# Shaping a nanobody against a TIGR04540 family protein

The target is a TIGR04540 family protein from Tissierellia.

Target sequence: MITYYKNQIDLANSLKNIIDKYWAMEVDEEEFIKYLKQVAEKNKDLLYKEGDYTTTVRQKLGVKRLGLLTKILENS

Starting nanobody, numbered sequentially along the chain: QVQLVESGGGSVQAGGSLRLSCAASGYTSLIVGMGWFRQAPGKEREGVAALEIFPGTTYYADSVKGRFTVSLDNAKNTVYLQMNSLKPEDTALYYCAAARGPLDGGIDPSDFAYWGQGTQVTVSA

The two are predicted to dock like this:
């Protein structure tokens, strides 16, 4: 799976898609968590601006996906 | 591996109150909803109350609206059920449950992946 992205839209789409696949039981739980943590680490400048999620990520994911992502990243 | 442990069950006279607690432990990062179900002897398990952690939306069975309140202490991974104005018909084994995905606007047991052992609530006339 791709873990390094060129722009915020591609990052946000990938995060949305993998979370949706996880909720559909199409992705192994361990792989899902590992991927999210790796992507967040490798793409900090696209994911965050001034300590908050970027507007593109926030808008594309929505409150439920963003909440799950935040919970996973805070437990790393 | 998520473990759910209920507490706070017991016996009370009709009109009384009880507060149930359910502590989640283990790998709780993936939990996005928590709820309460109950089962009386010889009856099907039914949904009582549930909460979506994000954005905090709550759902209630019609039979308990206005009497029961579900709430969450997210820092402690603990969900509560405050039960007021208890009736004999509330007598049941109460189960805590946790969801990995969205609740789809309801309290459907098929949305819940993890279950507690249950705590007995008995309401005498």
């Amino acid at each position: 799976m791709i873990t390094y992205y060129k722009n915020q839209i591609d990052l946000a789409n990938s995060l949305k898609n993998i979370i949706d696949k996880y909720w559909a039981m199409e992705v192994d739980e361990e792989e899902f968590i590992k991927y999210l943590k790796q992507v967040a680490e490798k793409n900090k400048d696209l994911l965050y601006k001034e300590g908050d999620y970027t507007t593109t990520v926030r808008q594309k994911l929505g409150v439920k996906r963003l909440g799950l992502l935040t919970k996973i990243l805070e437990n790393s | 591996q998520v473990q759910l442990v209920e507490s706070g069950g017991g016996s009370v006279q009709a009109g009384g109150s009880l507060r149930l607690s359910c502590a989640a432990s283990g790998y709780t990062s993936l939990i996005v909803g928590m709820g309460w179900f109950r089962q009386a002897p010889g009856k099907e398990r039914e949904g009582v109350a549930a909460l979506e952690i994000f954005p905090g939306t709550t759902y209630y069975a019609d039979s308990v609206k206005g009497r029961f309140t579900v709430s969450l202490d997210n820092a402690k991974n603990t969900v509560y059920l405050q039960m007021n104005s208890l009736k004999p018909e509330d007598t049941a084994l109460y189960y805590c449950a946790a969801a990995r995905g969205p609740l789809d606007g309801g309290i459907d047991p098929s949305d819940f992946a993890y279950w507690g052992q249950g705590t007995q609530v008995t309401v005498s006339a």

Every structure and binding outcome here comes from computation rather than experiment.

## Step 1

What happens when the binder's CDR1 loop takes Tyr27Ile/Val32Met? Predicted affinity increases, and this becomes the working design. Val32 rested on target Leu68, whereas the longer, flexible Met32 reaches target Trp23 and Lys64. Ile27 gives up tyrosine's contact with target Ile33 and only grazes target Glu29.

Binder Arg100 also gains packing on target Trp23 and Met25, while binder Leu30 trades target Tyr22 for Leu68. Hydrogen bonds from binder Thr28 and Ser29 to target Lys71 and Asn75 disappear, so better nonpolar packing may outweigh those polar losses.

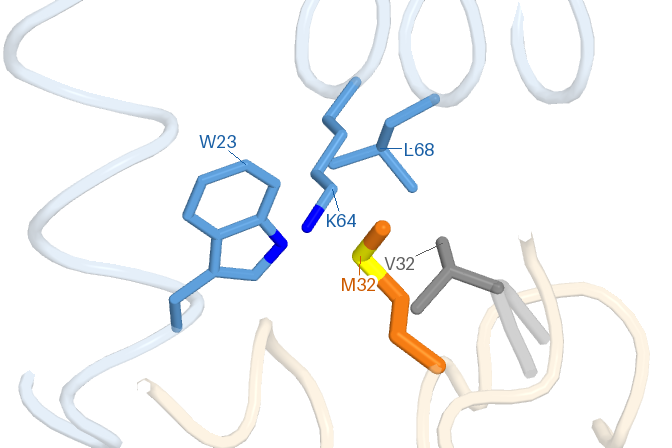
Val32Met beside target Trp23, Lys64 and Leu68, with the old side chain gray, the new one orange and target residues blue. These views use one predicted model apiece and draw its polar contacts as dashes; only those that persist from model to model count as bonds in the text.

## Step 2

How does CDR1 respond to the charges of Ser29Glu/Met32Arg? The variant comes out far behind in the prediction, with no reliable binding pose. Ser29 had a backbone hydrogen bond to target Lys71, and Met32 lay against target Trp23 and Lys64. Arginine near that lysine could be repelled, though neither swap is tested alone.

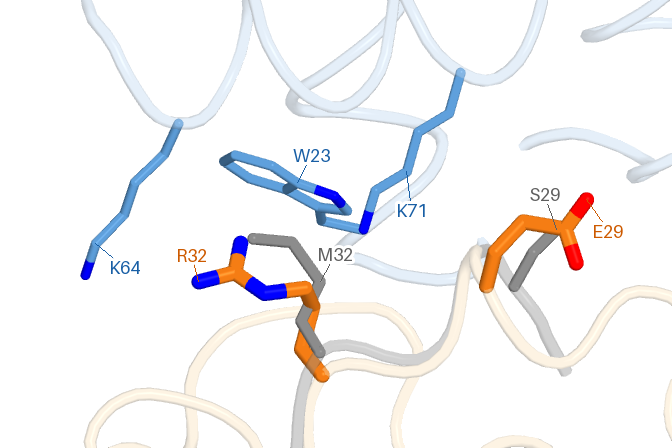
Ser29Glu/Met32Arg with target Trp23, Lys64 and Lys71.

## Step 3

What about Phe54Asp, in CDR2? The predicted effect is positive, and Asp54 joins the working design. Neither the old ring nor the new acid touches the target consistently, so the contacts do not explain the gain.

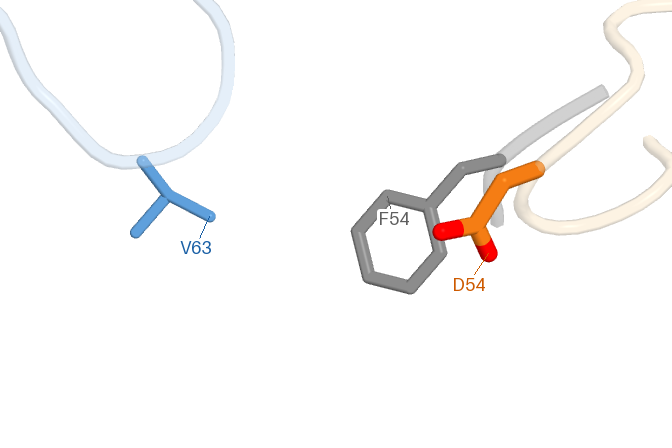
Phe54Asp with target Val63.

## Step 4

Where does Leu30His/Pro102Arg/Ala113Ser, spanning CDR1 and CDR3, take us? Predicted affinity decreases sharply, and the model cannot place the binder with confidence. Leu30 sat among target Ile33, Leu68, Lys71 and Ile72, Pro102 against target Trp23 and Lys64, and Ala113 on target Met25. Each swap brings polarity to a packing contact, so any could be responsible.

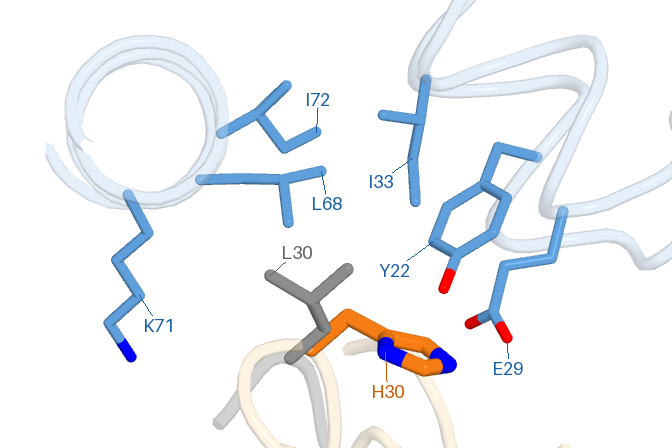
Leu30His, overlaid on the earlier pose, with target Ile33, Leu68, Lys71 and Ile72.

## Step 5

What do the larger side chains of Met32Tyr/Gly101Leu/Ala113Phe do? The predicted effect is strongly negative, and no dependable pose emerges. Met32 and, lightly, CDR3's Gly101 both touched target Trp23, while Ala113 met target Met25. Crowding is a plausible cause, as is losing glycine's backbone freedom.

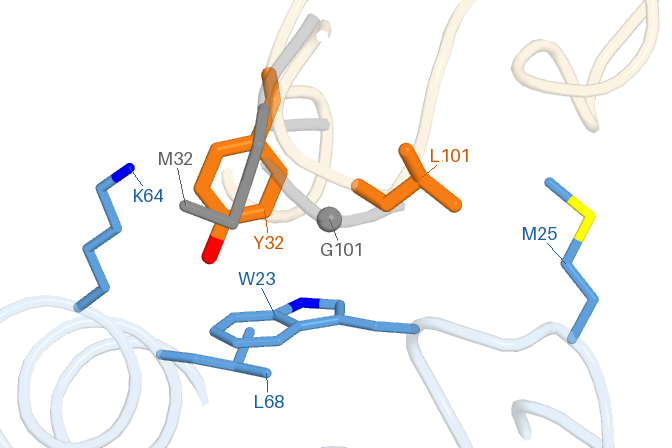
Met32Tyr and Gly101Leu with target Trp23, Met25, Lys64 and Leu68.

## Step 6

And the shorter side chains of Ile27Val/Arg100Asn? This pair comes out behind in the prediction. Val27 brushes target Glu29 just as isoleucine did.

In CDR3, Arg100 donated hydrogen bonds to the backbone of target Tyr22 and Val27, packed against Tyr22, Trp23 and Met25, and bonded to Trp23 through its own backbone. Asn100 keeps the Tyr22 and Trp23 interactions but loses Val27 and Met25. Its shorter reach is the likelier cause.

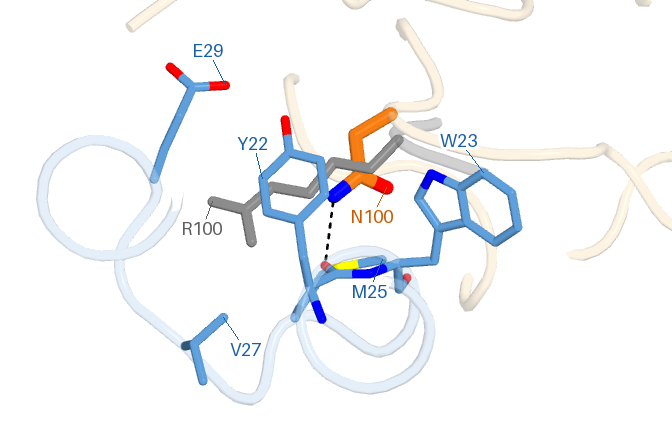
Arg100Asn with target Tyr22, Trp23, Met25 and Val27.

## Step 7

How does Leu30Ile/Arg100Asp/Tyr114Phe fare? Predicted affinity decreases steeply, with the pose left uncertain. Isoleucine branches differently from the leucine that fitted against target Ile33, Leu68 and Ile72. Aspartate cannot donate arginine's hydrogen bonds, and phenylalanine lacks the hydroxyl with which CDR3's Tyr114 bonded to target Glu29. We cannot apportion the loss among them.

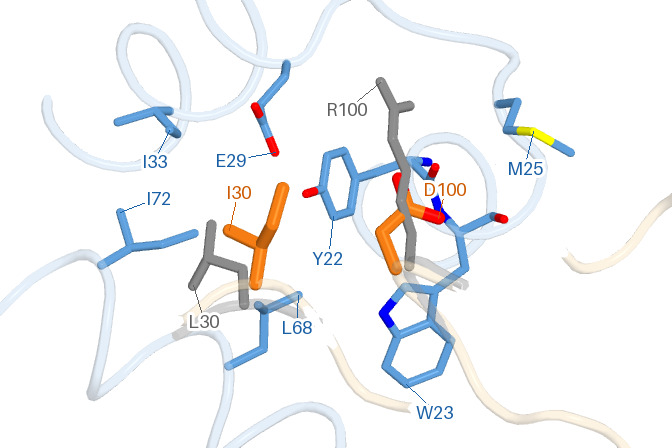
Leu30Ile and Arg100Asp, overlaid on the earlier pose, with target Tyr22, Trp23, Ile33, Leu68 and Ile72.

## Step 8

What does Tyr114Ile do by itself? It comes out far behind in the prediction. The hydrogen bond to target Glu29 is gone, and isoleucine finds no lasting contact in return. This position appears to need tyrosine's reach, its hydroxyl or both.

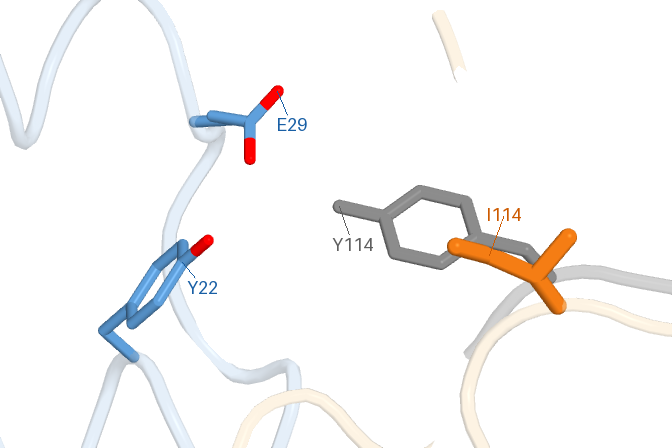
Tyr114Ile with target Tyr22 and Glu29.

## Step 9

What follows from Pro102Tyr in CDR3? The predicted effect is heavily negative. Like proline, tyrosine packs against target Trp23 and Lys64, and it even adds a hydrogen bond to Lys64. But binder Met32 loses target Trp23, and binder Arg100 loses target Met25. The larger ring may displace its neighbors, or the loop may miss proline's rigidity: a new bond can cost more than it brings.

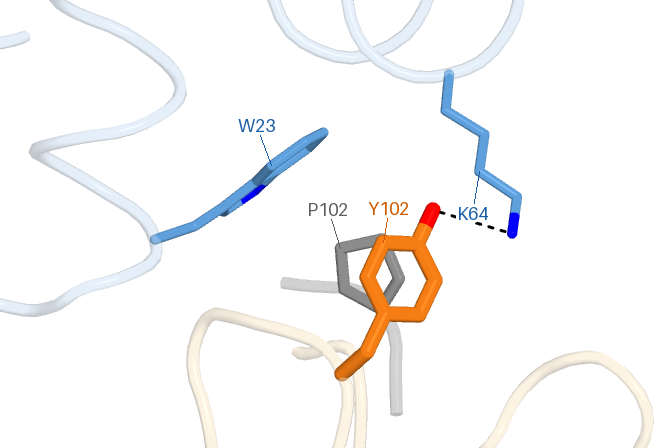
Pro102Tyr with target Trp23 and Lys64.

## Step 10

How about Leu30Met/Arg100His? The variant lands far behind in the prediction and has no trustworthy pose. Methionine remains hydrophobic but changes the shape offered to target Ile33, Leu68 and Ile72. Histidine probably cannot span the target backbone from Tyr22 to Val27 as arginine did. Either swap could account for the result.

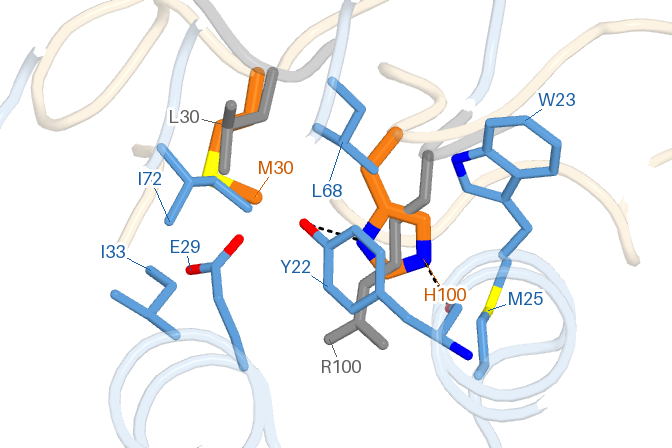
Leu30Met/Arg100His with target Tyr22, Trp23, Ile33, Leu68 and Ile72.

## Step 11

What happens with Arg100Lys, which keeps the positive charge? Predicted affinity decreases greatly. Lysine still lies against target Tyr22 and keeps the bond from its own backbone to Trp23. It loses the hydrogen bonds to the Tyr22 and Val27 backbone, along with packing on Trp23 and Met25. Charge alone seems insufficient, and arginine's flat guanidinium group, which can donate bonds in several directions, probably matters.

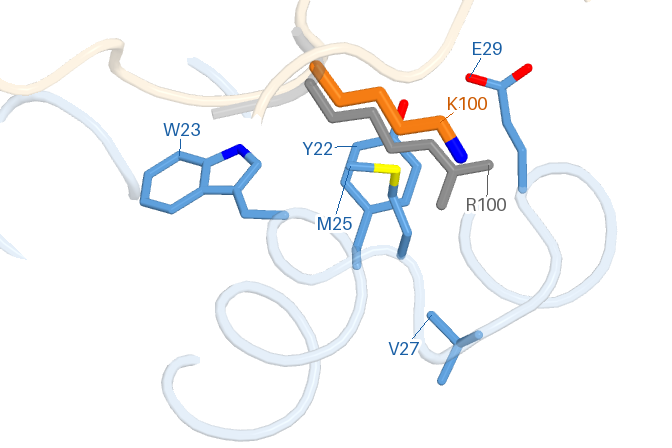
Arg100Lys with target Tyr22, Trp23, Met25 and Val27.

## Step 12

Where does Ile31Leu/Met32Asn/Arg100Tyr leave the binder? It falls far behind in the prediction, without a convincing pose. CDR1's Ile31 had no stable target contact to lose. The other swaps remove methionine's nonpolar surface from target Trp23 and Lys64, and arginine's bonds to the target backbone, making them the stronger suspects.

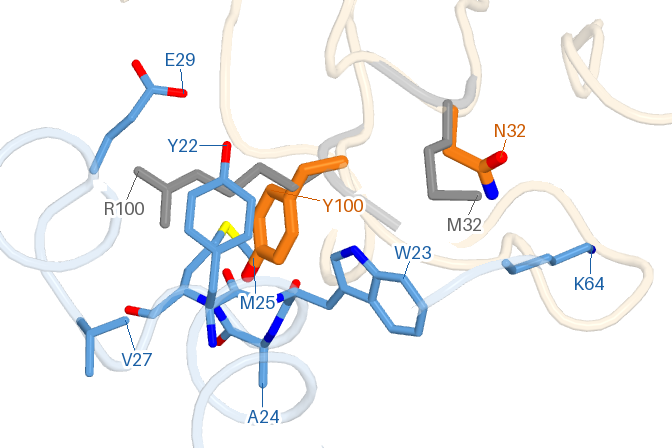
Met32Asn and Arg100Tyr, overlaid on the earlier pose, with target Tyr22, Trp23, Met25, Val27 and Lys64.

## Step 13

What does CDR3 make of Pro102Val/Tyr114Asn? The predicted effect is severely negative, and the binder's placement is unresolved. Valine lacks the loop-stiffening ring that rested on target Trp23 and Lys64. Asparagine can form hydrogen bonds but may be too short to reach target Glu29. Both positions have already proved sensitive on their own.

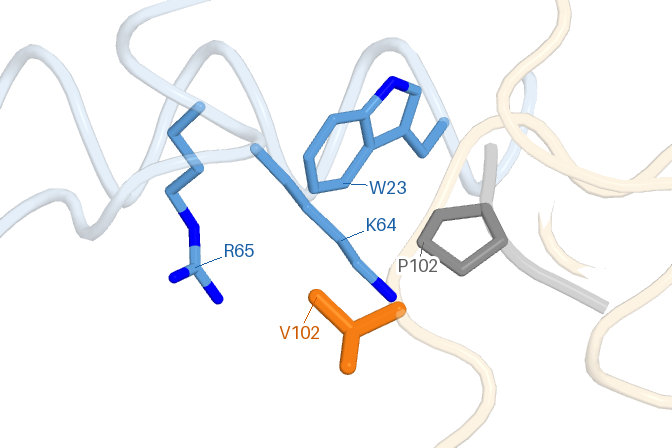
Pro102Val with target Trp23, Lys64 and Arg65.

## Step 14

What comes of Ile27Phe/Ser29Leu/Gly106Thr? The trio comes out ahead in the prediction and becomes the working design. Where Ile27 only grazed target Glu29, Phe27 packs against both it and Ile33. Leu29 replaces serine's backbone bond to target Lys71 with packing on Lys71 and Asn75, a reminder that polar side chains have carbon stems to lean on.

CDR3's position 106 has no consistent target contact before or after. Elsewhere, binder Leu30 regains target Tyr22, and binder Glu52 forms a salt bridge with target Lys64. Fuller CDR1 packing is a reasonable explanation, although no swap is isolated.

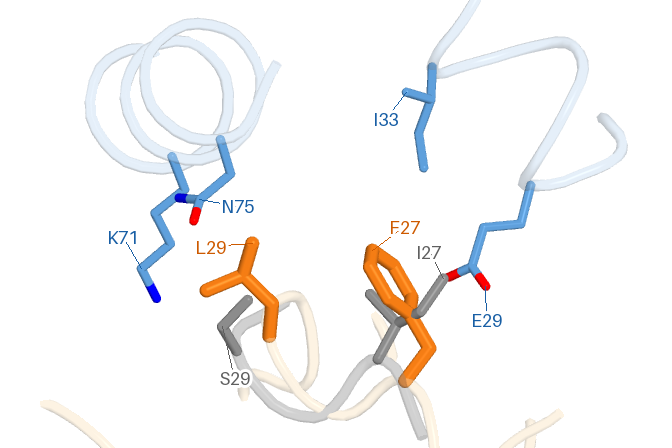
Ile27Phe and Ser29Leu with target Glu29, Ile33, Lys71 and Asn75.

## Step 15

How does this working design take Arg100Asn/Gly101Glu/Phe112Leu in CDR3? Predicted affinity decreases drastically, and no pose is well supported. Gly101 and Phe112 only skimmed target Trp23 and Met25, respectively. Asn100 was compatible with a pose in step 6, so its partners may add to the damage, perhaps by forcing a charged side chain in beside Trp23.

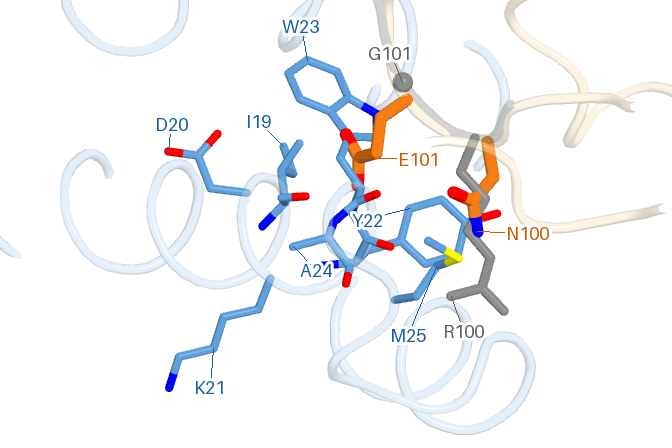
Arg100Asn and Gly101Glu, overlaid on the earlier pose, with target Tyr22, Trp23 and Met25.

## Step 16

What if Phe27Tyr/Leu29Ser/Met32Val restores the starting CDR1? The predicted effect is strongly negative. Tyr27 keeps target Ile33 but loses Glu29, Ser29 makes only glancing contact with target Lys71 and Asn75, and Val32 no longer holds target Trp23 or Lys64. Binder Leu30 also loses target Tyr22, and binder Arg100 its bond to target Val27. The three CDR1 residues matter as a group, apparently also by seating their neighbors.

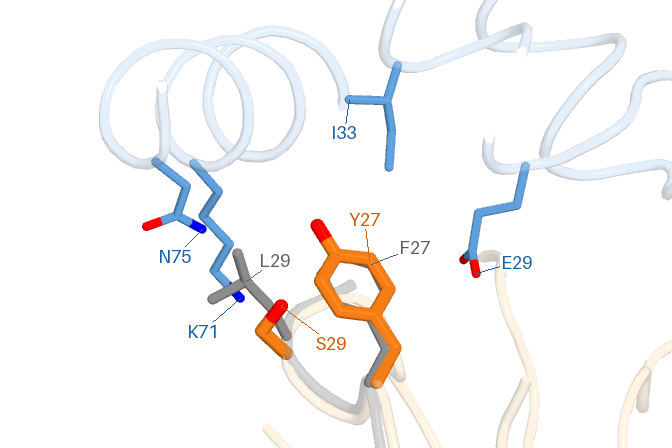
Phe27Tyr and Leu29Ser with target Glu29, Ile33, Lys71 and Asn75.

## Step 17

What is the effect of Leu29Glu/Phe112Leu? The variant comes out behind in the prediction. The binder's new Glu29 hydrogen-bonds to target Asn75 but gives up leucine's packing on Lys71 and Asn75, and binder Leu30 loses target Tyr22. Position 112 touches target Met25 lightly either way, so the lost CDR1 packing is the more probable cause.

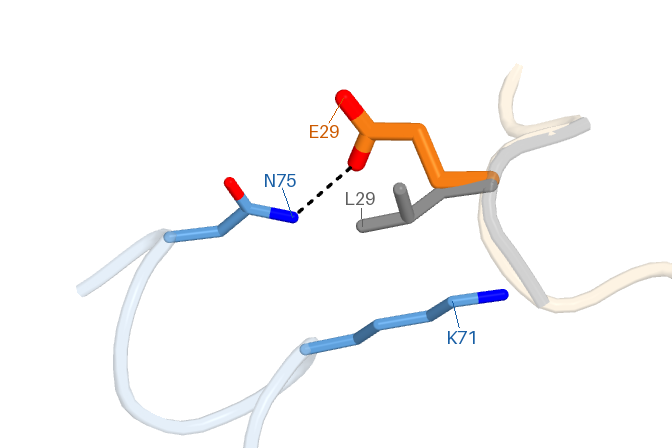
Leu29Glu with target Lys71 and Asn75.

## Step 18

How does Met32Asn/Arg100Tyr do with Ile31 left in place? Predicted affinity decreases sharply, again without a credible pose. As in step 12, the swaps remove both Met32's packing on target Trp23 and Lys64 and Arg100's bonds to the target backbone. The pair is enough to unsettle the model without Ile31Leu, though their separate shares remain unknown.

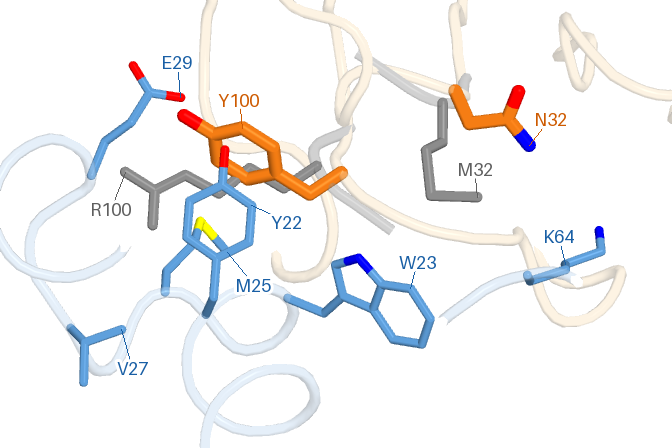
Met32Asn/Arg100Tyr, overlaid on the earlier pose, with target Tyr22, Trp23, Met25, Val27 and Lys64.

## What this target wants

The best design is the one from step 14, carrying Tyr27Phe/Ser29Leu/Val32Met/Phe54Asp/Gly106Thr relative to the start. It comes out far ahead of the starting nanobody in the prediction, with a confidently modelled interface.

Final sequence: QVQLVESGGGSVQAGGSLRLSCAASGFTLLIMGMGWFRQAPGKEREGVAALEIDPGTTYYADSVKGRFTVSLDNAKNTVYLQMNSLKPEDTALYYCAAARGPLDGTIDPSDFAYWGQGTQVTVSA

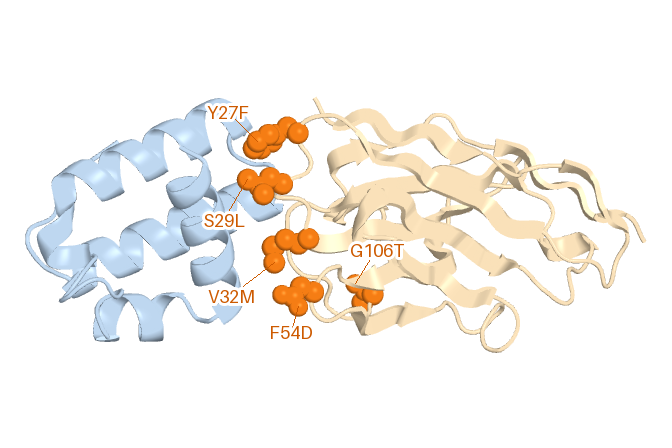
The final complex, with the target pale blue, the binder pale orange and side chains that differ from the start as orange spheres.

In CDR1, the predictions favor hydrophobic side chains on the target's helices. Binder Phe27 covers target Glu29 and Ile33, Leu29 leans on Lys71 and Asn75, Leu30 nestles among Tyr22, Ile33, Leu68 and Ile72, and Met32 reaches Trp23 and Lys64. This evidence comes from combined swaps, so it supports the set more firmly than any member.

In CDR3, single swaps give clearer preferences: arginine at 100 to bond with the backbone of target Tyr22 and Val27, compact proline at 102 against target Trp23 and Lys64, and tyrosine at 114 to bond with target Glu29. Binder Ala113 on target Met25 and the salt bridge from CDR2's Glu52 to target Lys64 complete the interface. Aspartate is also favored over phenylalanine at binder position 54, for no evident reason.

The predictions argue against polar or charged replacements at the CDR1 packing positions, extra bulk on the binder near target Trp23, and treating lysine as equivalent to arginine. They also disfavor gaining a hydrogen bond at the expense of the packing around it.